# Editing a nanobody against retinol binding protein 7

The target is mammalian retinol binding protein 7, a member of the intracellular lipid-binding protein family. The site spans a helical region and neighbouring loops and strands.

Target sequence: MPADLSGTWNLVSSDNFEGYMLALGIDFATRKIAKLLKPQKVIEQNGDSFTIHTNSSLRNYLVKFKVGEEFDEDNKGLDNRKCKSLVTWDNDRLTCVQKGEKKNRGWTHWIEGDELHLEMFCEGQVCKQTFQRA

Starting nanobody: QVQLQESGGGLVQPGGSLRLSCAASGDVLSIKVLGWYRQSPGKQRELVATIQSDGTTEHVYSVKGRFTISRENAKNAWYLQMNSLKPEDTGVYYCHALQSLSDGSWGQGTQVTVSS

Computed backbone of the complex, before any changes:
């Protein structure tokens, strides 16, 4: 039975987002501002098909994918890199590998209790974020 | 592109006030976040305050209650009102306009000196 990540999720904590952004090449001023923002994540899940909105005043980002199907991802408004991305289930964890210029780039989303957890990784940096239902 | 010009710096005694201005020209409507930064002698440039396009403001702890960021839409201008100034507030103050996480512009800076 697949995990259900659907919902509207508000950020409640973030660890090492600046390190992750530095690995992506995001400039100093942007990193200082971006780490102060508290994005809202809206996840729509229908079977293996997902639509994920990550919205803030600096960026509104939409990604759509089907688990198991590689897709072209344009990281517009973040680092603007294009990736070949693939999302798979690893038990209850939704795991993405973002293949492109940056090594070991990707993310993992999962539920623990009433919290949505996110790890974003790029090269040697890992950002950990926790969200609560709106 | 956005061009920014700071003004309003100067020499002031401790406890005094200054109002910094940041005038913007070019693609001003694209600005999502305007920030004030400062660089003290021998230190790295640091964030002081931000204002988002929806009016939301944030101030760093060291200036909270003393500094206020604001904007005047009719003049494409942003301000930093600095009250109760302390010697540690001395530095060059810069405004920075952020259009996206990958696109931003700096002003040239204005000197603020707080000295008795």
């Amino acid at each position: 039975m697949p995990a259900d990540l659907s919902g509207t999720w508000n950020l409640v904590s973030s660890d090492n987002f600046e390190g992750y952004m530095l690995a992506l090449g995001i400039d100093f001023a942007t990193r200082k501002i971006a780490k102060l923002l508290k994005p809202q994540k809206v996840i729509e899940q229908n079977g293996d098909s997902f639509t994920i909105h990550t919205n803030s005043s600096l960026r509104n980002y939409l990604v759509k994918f089907k688990v198991g199907e590689e897709f072209d991802e344009d990281n517009k408004g973040l680092d603007n890199r294009k990736c070949k991305s693939l999302v798979t289930w690893d038990n209850d964890r939704l795991t993405c590998v973002q293949k492109g210029e940056k090594k070991n780039r990707g993310w993992t989303h999962w539920i623990e209790g009433d919290e949505l957890h996110l790890e974003m990784f790029c090269e040697g940096q890992v950002c950990k974020q926790t969200f609560q239902r709106a | 592109q956005v061009q920014l010009q700071e003004s309003g710096g100067g020499l002031v005694q401790p406890g005094g006030s200054l109002r910094l201005s940041c005038a913007a020209s070019g693609d001003v409507l694209s600005i999502k976040v305007l920030g004030w930064y400062r660089q003290s002698p021998g230190k790295q440039r640091e964030l002081v305050a931000t204002i988002q396009s929806d009016g939301t403001t944030e101030h760093v702890y060291s200036v909270k209650g003393r500094f206020t960021i604001s904007r005047e839409n009719a003049k494409n201008a942003w301000y930093l009102q600095m009250n109760s100034l302390k010697p540690e507030d001395t530095g060059v103050y810069y405004c920075h306009a952020l259009q996206s996480l990958s696109d931003g512009s700096w002003g040239q800076g204005t000197q603020v000196t707080v000295s008795s």

All structures and binding outcomes here are computed predictions, not measurements. Residues are numbered sequentially along each chain, not by an antibody scheme, and every edit is made in the binder.

Round 1. K32L and L98Y alter CDR1 Lys32, which lies against target Leu58, and CDR3 Leu98, which contacts target Thr30, Ile33 and Leu58. Predicted binding is much weaker than for the starting design. No reliable pose emerges, so crowding by the larger tyrosine is only a possibility.

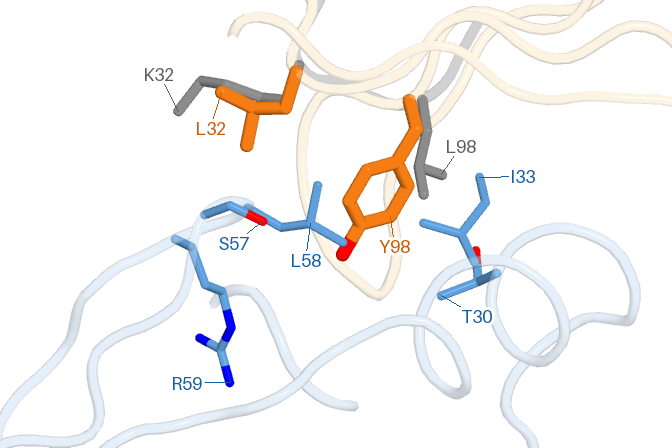
L98Y and K32L near target Thr30, Ile33 and Leu58, with old side chains gray, new ones orange and target residues blue. In every panel, a dashed line is a polar contact in that particular model; some don't hold up in repeat predictions, and the text doesn't count them.

Round 2. Q52S and L98Q replace CDR2 Gln52, hydrogen-bonded to target Ser57, and Leu98 again. The variant comes out behind in the prediction. Its placement is uncertain, though polar glutamine may suit target Ile33 and Leu58 poorly.

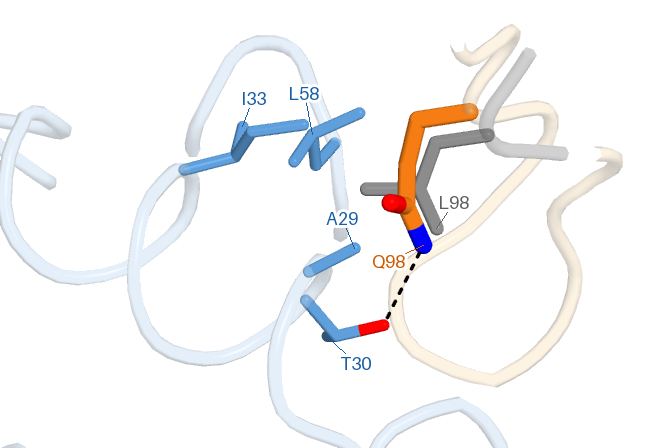
L98Q beside target Ala29, Thr30, Ile33 and Leu58.

Round 3. Q52E and L98A put a charge on the partner of target Ser57 and shorten the leucine facing target Thr30, Ile33 and Leu58. The pair is expected to hurt. Without a dependable pose, the cause stays open.

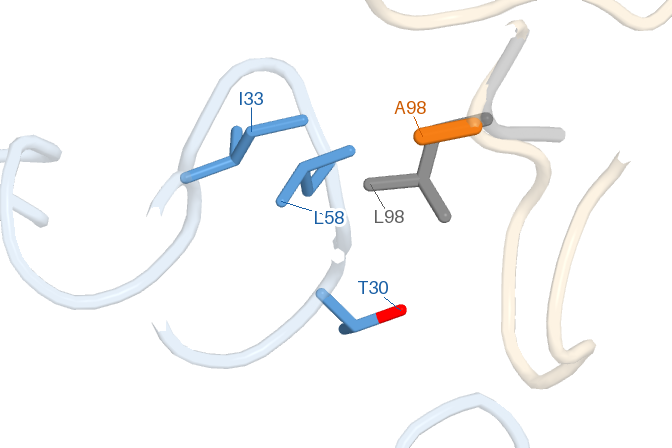
L98A overlaid on the earlier pose, near target Thr30, Ile33 and Leu58.

Round 4. L98A, L101F and G104S all fall in CDR3. Leu98 lies on target Thr30, Ile33 and Leu58, Leu101 touches target Thr30, Leu58, Arg59, Gly77 and Leu78, and Gly104 has no consistent partner. Predicted binding is much stronger, and all three edits carry forward. Phe101 keeps the leucine's contacts, adds target Phe17, Met21, Ile26 and Ala34, and forms a backbone hydrogen bond with target Gly77. Ala98 and Ser104 only graze the target. Elsewhere, binder Glu58 meets target Leu36, Ser100 meets target Gly77, and Ser102 bonds to the backbone of target Leu78. The ring probably fills a hydrophobic pocket better, although its effect is not isolated.

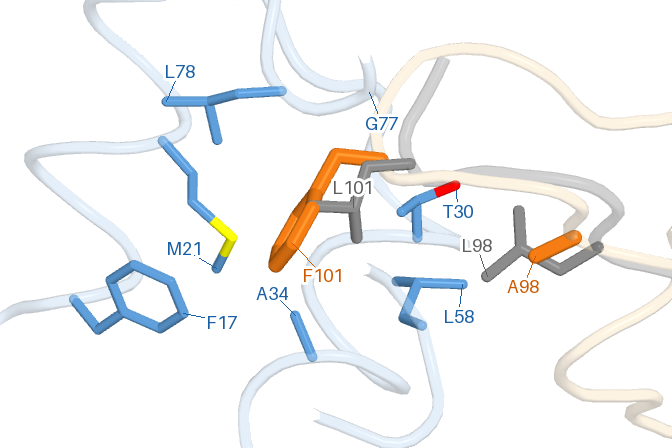
L101F and L98A among target Phe17, Met21, Thr30, Leu58 and Leu78.

Round 5. Q52F, S100R and S104G change residues that respectively bond to target Ser57, rest on target Gly77 and brush target Asp27 and Thr30. The variant is far inferior to the round 4 design by the score. It cannot be placed reliably; losing the Gln52 hydrogen bond or adding bulk at position 100 may contribute.

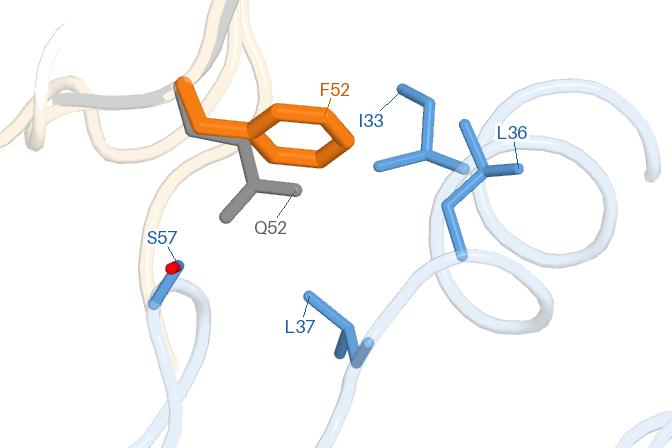
Q52F overlaid on the earlier pose, near target Ile33, Leu36, Leu37 and Ser57.

Round 6. V33L, Q52N and S100A make modest changes to the residues touching target Ile33, Ser57 and Gly77, respectively. Together they are predicted to be strongly deleterious. The binding geometry is unresolved, which hints that even similar side chains can upset the fit.

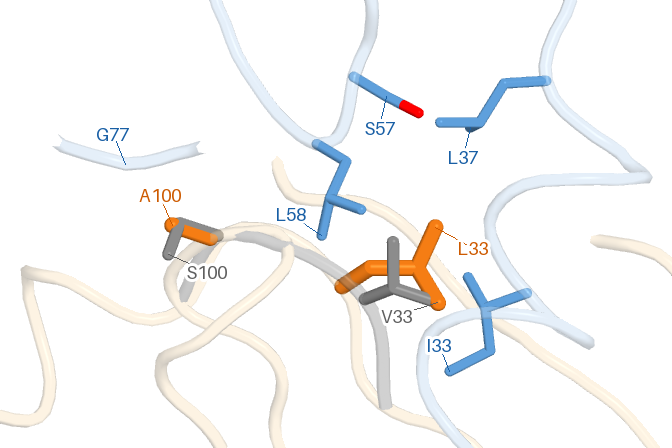
V33L and S100A near target Ile33, Leu58 and Gly77.

Round 7. Q52E and F101L alter the partner of target Ser57 and the ring that reaches target Phe17 and Met21. This variant comes out far behind in the prediction. Glu52 still bonds to target Ser57, and Ser102 gains a bond to target Asn80. Leu101 keeps its backbone bond but loses target Phe17, Met21, Ile26, Ala34 and Arg59, so an underfilled pocket is the likely cause.

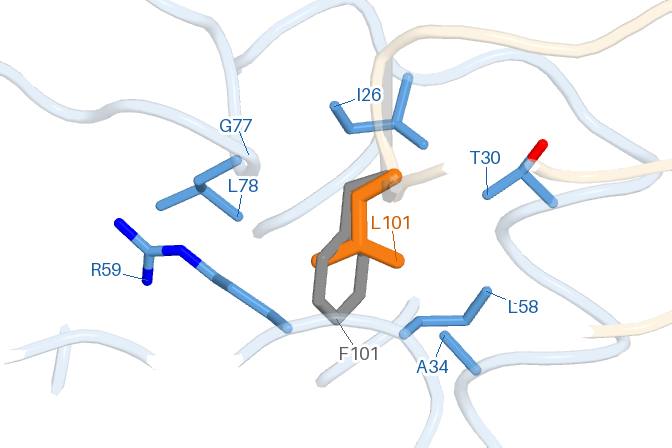
F101L among target Ile26, Thr30, Ala34, Leu58 and Leu78.

Round 8. K32I and V33E replace the CDR1 residues lying on target Leu58 and Ile33. They are expected to hurt greatly. No trustworthy pose results, perhaps because a carboxylate is costly to bury against nonpolar side chains.

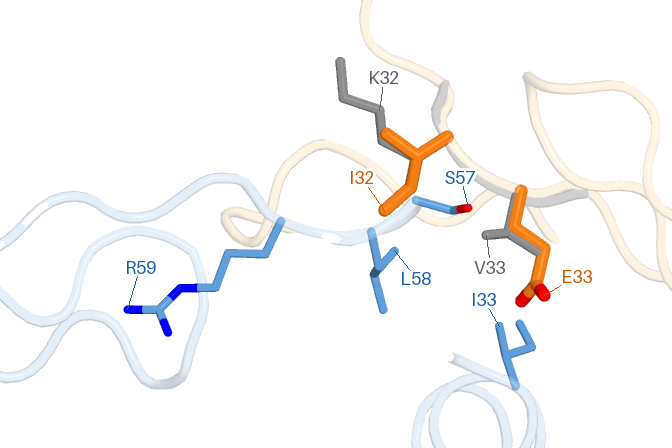
V33E and K32I overlaid on the earlier pose, near target Ile33 and Leu58.

Round 9. Q52I, Q99F and F101Q change the partner of target Ser57, a glutamine that skims target Leu58, and the pocket ring. Predicted binding is far weaker. The complex is poorly defined, and a polar amide in the hydrophobic pocket is one plausible reason.

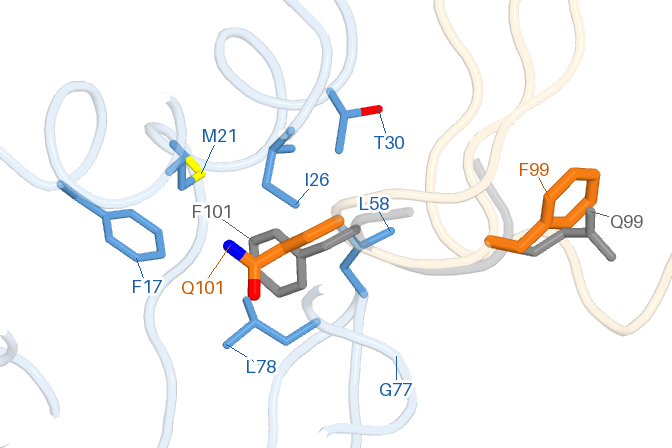
F101Q and Q99F overlaid on the earlier pose, near target Phe17, Met21 and Leu58.

Round 10. Q99R and F101L replace the glutamine at the edge of target Leu58 and, again, the pocket ring. The result is far inferior by the score. Arg99 stays peripheral, while Leu101 falls short of target Phe17 and Met21. Binder Ser102 trades a bond to target Leu78 for one to Asn80, Ser100 leaves target Gly77, and Trp106 leaves target Phe28. Together with round 7, this suggests that the ring matters.

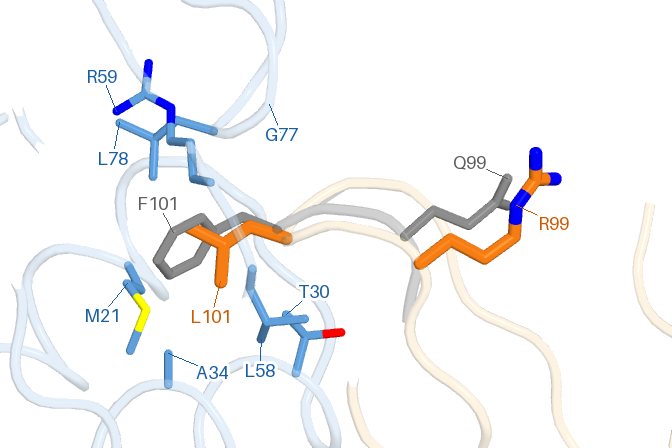
F101L and Q99R near target Met21, Thr30, Leu58 and Leu78.

Round 11. S100E, F101I and S102Y rewrite the stretch that touches target Gly77, fills the pocket and bonds to the backbone of target Leu78. The set is predicted to be highly deleterious. No clear pose is found; isoleucine may underfill the pocket while its larger neighbours crowd the rim.

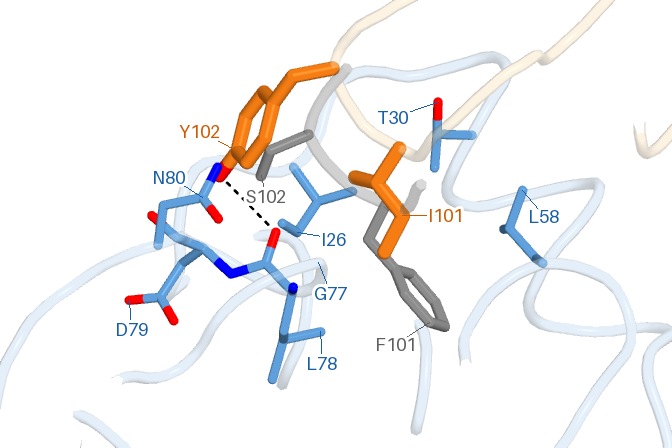
F101I and S102Y near target Ile26, Leu58, Leu78 and Asn80.

Round 12. K32V, S100L and S102V put aliphatic side chains in place of those contacting target Leu58, Gly77 and Leu78. The design falls far behind in the prediction. Its contacts are uncertain, but valine lacks the hydroxyl that probably helps Ser102 hold the target backbone.

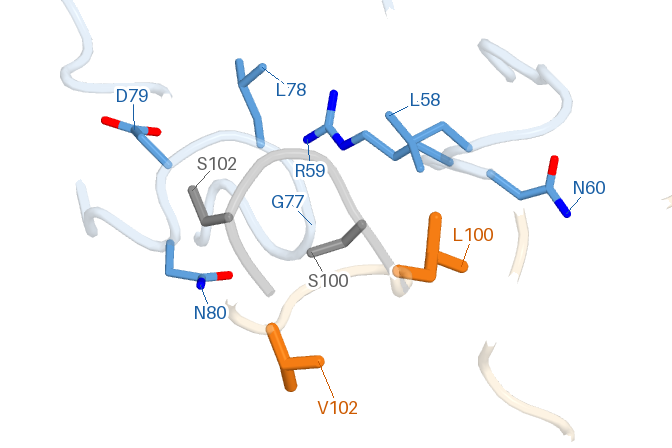
S102V and S100L overlaid on the earlier pose, near target Gly77, Leu78 and Asn80.

Round 13. K32Y and S100M place bulkier residues at the contacts with target Leu58 and Gly77. Predicted binding is much weaker. No convincing arrangement emerges, possibly because space beside target Gly77 is limited.

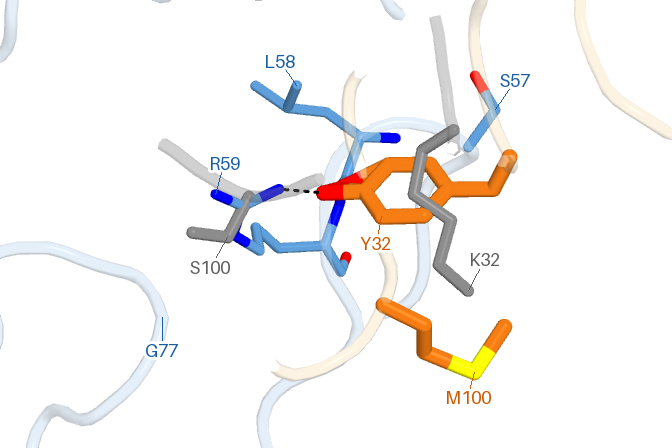
K32Y and S100M near target Ser57, Leu58, Arg59 and Gly77.

Round 14. S102T and S104Q change one serine bonded to the backbone of target Leu78 and another lightly touching target Asp27 and Thr30. The pair is predicted to be neutral and is not kept. Thr102 retains a side-chain bond to target Leu78 but loses the backbone-to-backbone one, while Gln104 bonds to target Asp27 and Thr30. Gain and loss may cancel.

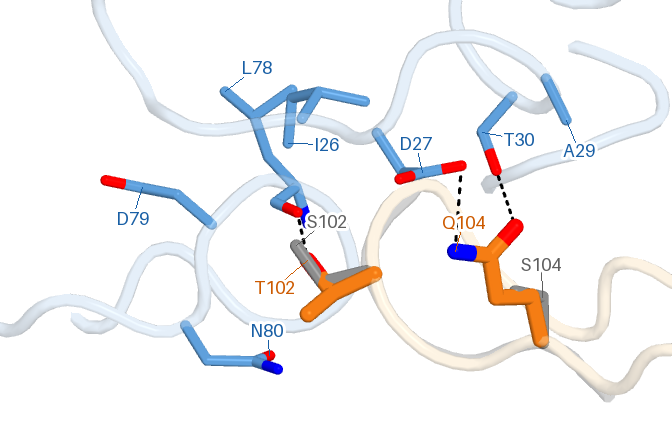
S102T and S104Q near target Asp27, Thr30 and Leu78.

Round 15. S100R, S102D and D103G replace the serines at target Gly77 and Leu78 and an aspartate that just reaches target Asn80. The combination is expected to hurt badly. The pose is unreliable; aspartate at position 102 may be a poor substitute for a hydroxyl that can donate a hydrogen bond.

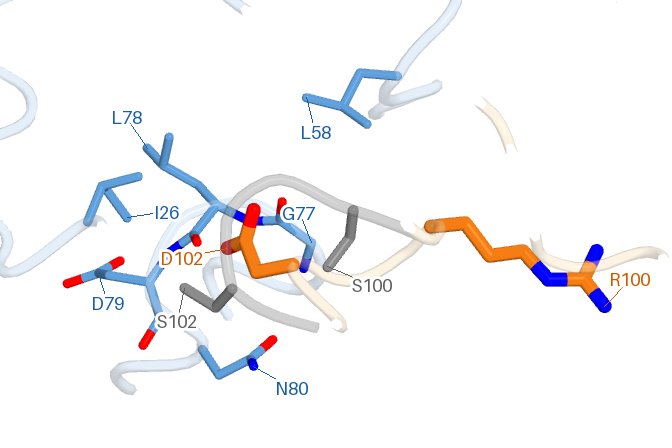
S102D and S100R overlaid on the earlier pose, near target Gly77, Leu78 and Asp79.

Round 16. F101S and S102G shrink the pocket residue and the serine bonded to target Leu78. The variant is greatly inferior by the score. It has no well-defined placement, plausibly because both the ring and the neighbouring side-chain bond are gone.

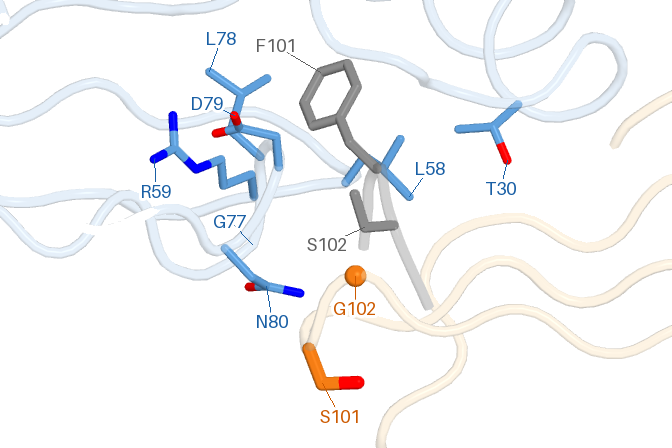
F101S and S102G overlaid on the earlier pose, near target Thr30, Leu58 and Leu78.

Round 17. E58D and Q99M alter CDR2 Glu58, which rests on target Leu36, and Gln99, which skims target Leu58. The variant comes out ahead of the round 4 design in the prediction and becomes the best design so far. Asp58 and Met99 touch the same residues as their predecessors, so the contacts do not explain the gain.

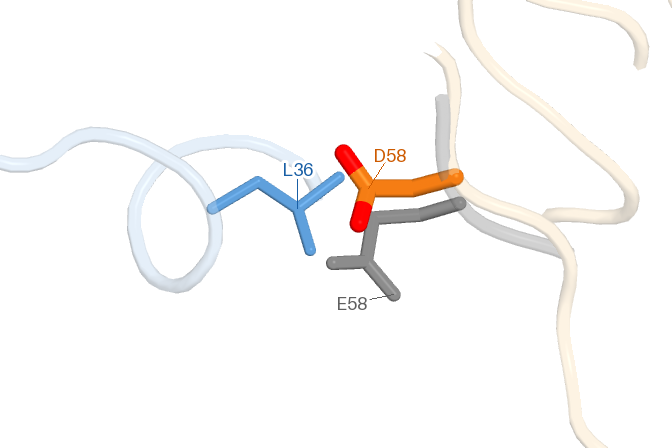
E58D beside target Leu36.

Round 18. T50I, Q52T and H96Q change the residues contacting target Leu36, Ser57 and Ala29, respectively. Predicted binding is weaker than for the round 17 design. Ile50 keeps its contact, Thr52 touches target Ser57 without a hydrogen bond, and Gln96 only brushes target Ala29 and its neighbours. Binder Tyr37 and Leu47 gain contacts with target Ile33 and Lys32, but Arg45 and Trp106 leave target Phe28, and Ser104 loses a bond to target Asp27. The losses apparently outweigh the gains.

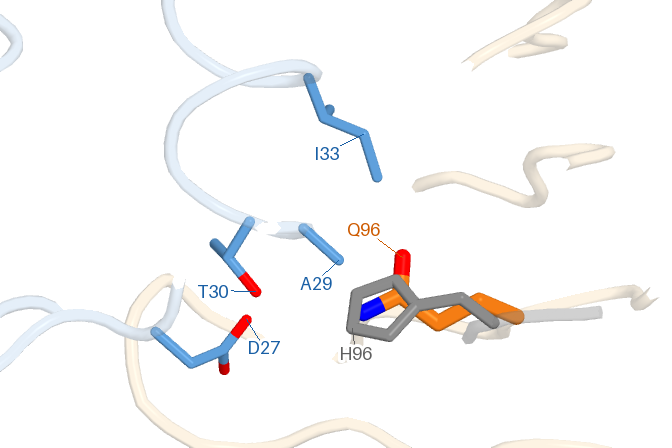
H96Q near target Asp27, Ala29, Thr30 and Ile33.

The best design overall comes from round 17 and carries E58D, L98A, Q99M, L101F and G104S. Its interface is modelled with confidence, and its predicted binding is much stronger than at the start.

Final sequence: QVQLQESGGGLVQPGGSLRLSCAASGDVLSIKVLGWYRQSPGKQRELVATIQSDGTTDHVYSVKGRFTISRENAKNAWYLQMNSLKPEDTGVYYCHAAMSFSDSSWGQGTQVTVSS

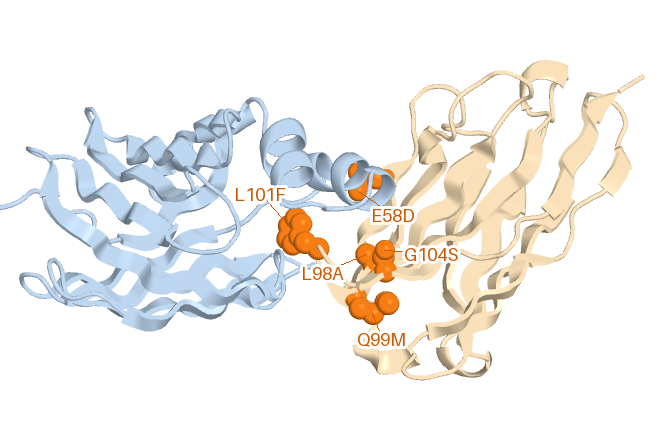
The final complex, with the target pale blue, the binder pale orange and side chains that differ from the start as orange spheres.

For this target, the predictions favor phenylalanine at binder position 101, reaching target Phe17 and Met21 in a pocket also lined by Thr30, Leu58 and Leu78. Small hydroxyl residues flank it: Ser100 rests on target Gly77, and Ser102 bonds to the backbone of target Leu78, with threonine tolerated there alongside S104Q. Alanine suffices at position 98 in this setting, and a polar residue at 104 can bond to target Asp27.

Around this core, the favored binder keeps Lys32 and Val33 on the nonpolar patch of target Leu58 and Ile33, Gln52 bonded to target Ser57, and Thr50 and Asp58 on target Leu36. Binder Tyr37, Arg45, His96 and Trp106 cover target Phe28 and Ala29. The predictions disfavor designs with a smaller or polar residue at 101, bulk or charge at 100, no hydroxyl at 102, or replacements at 32, 33 or 52. Because those edits always come in combination, each individual preference remains an inference.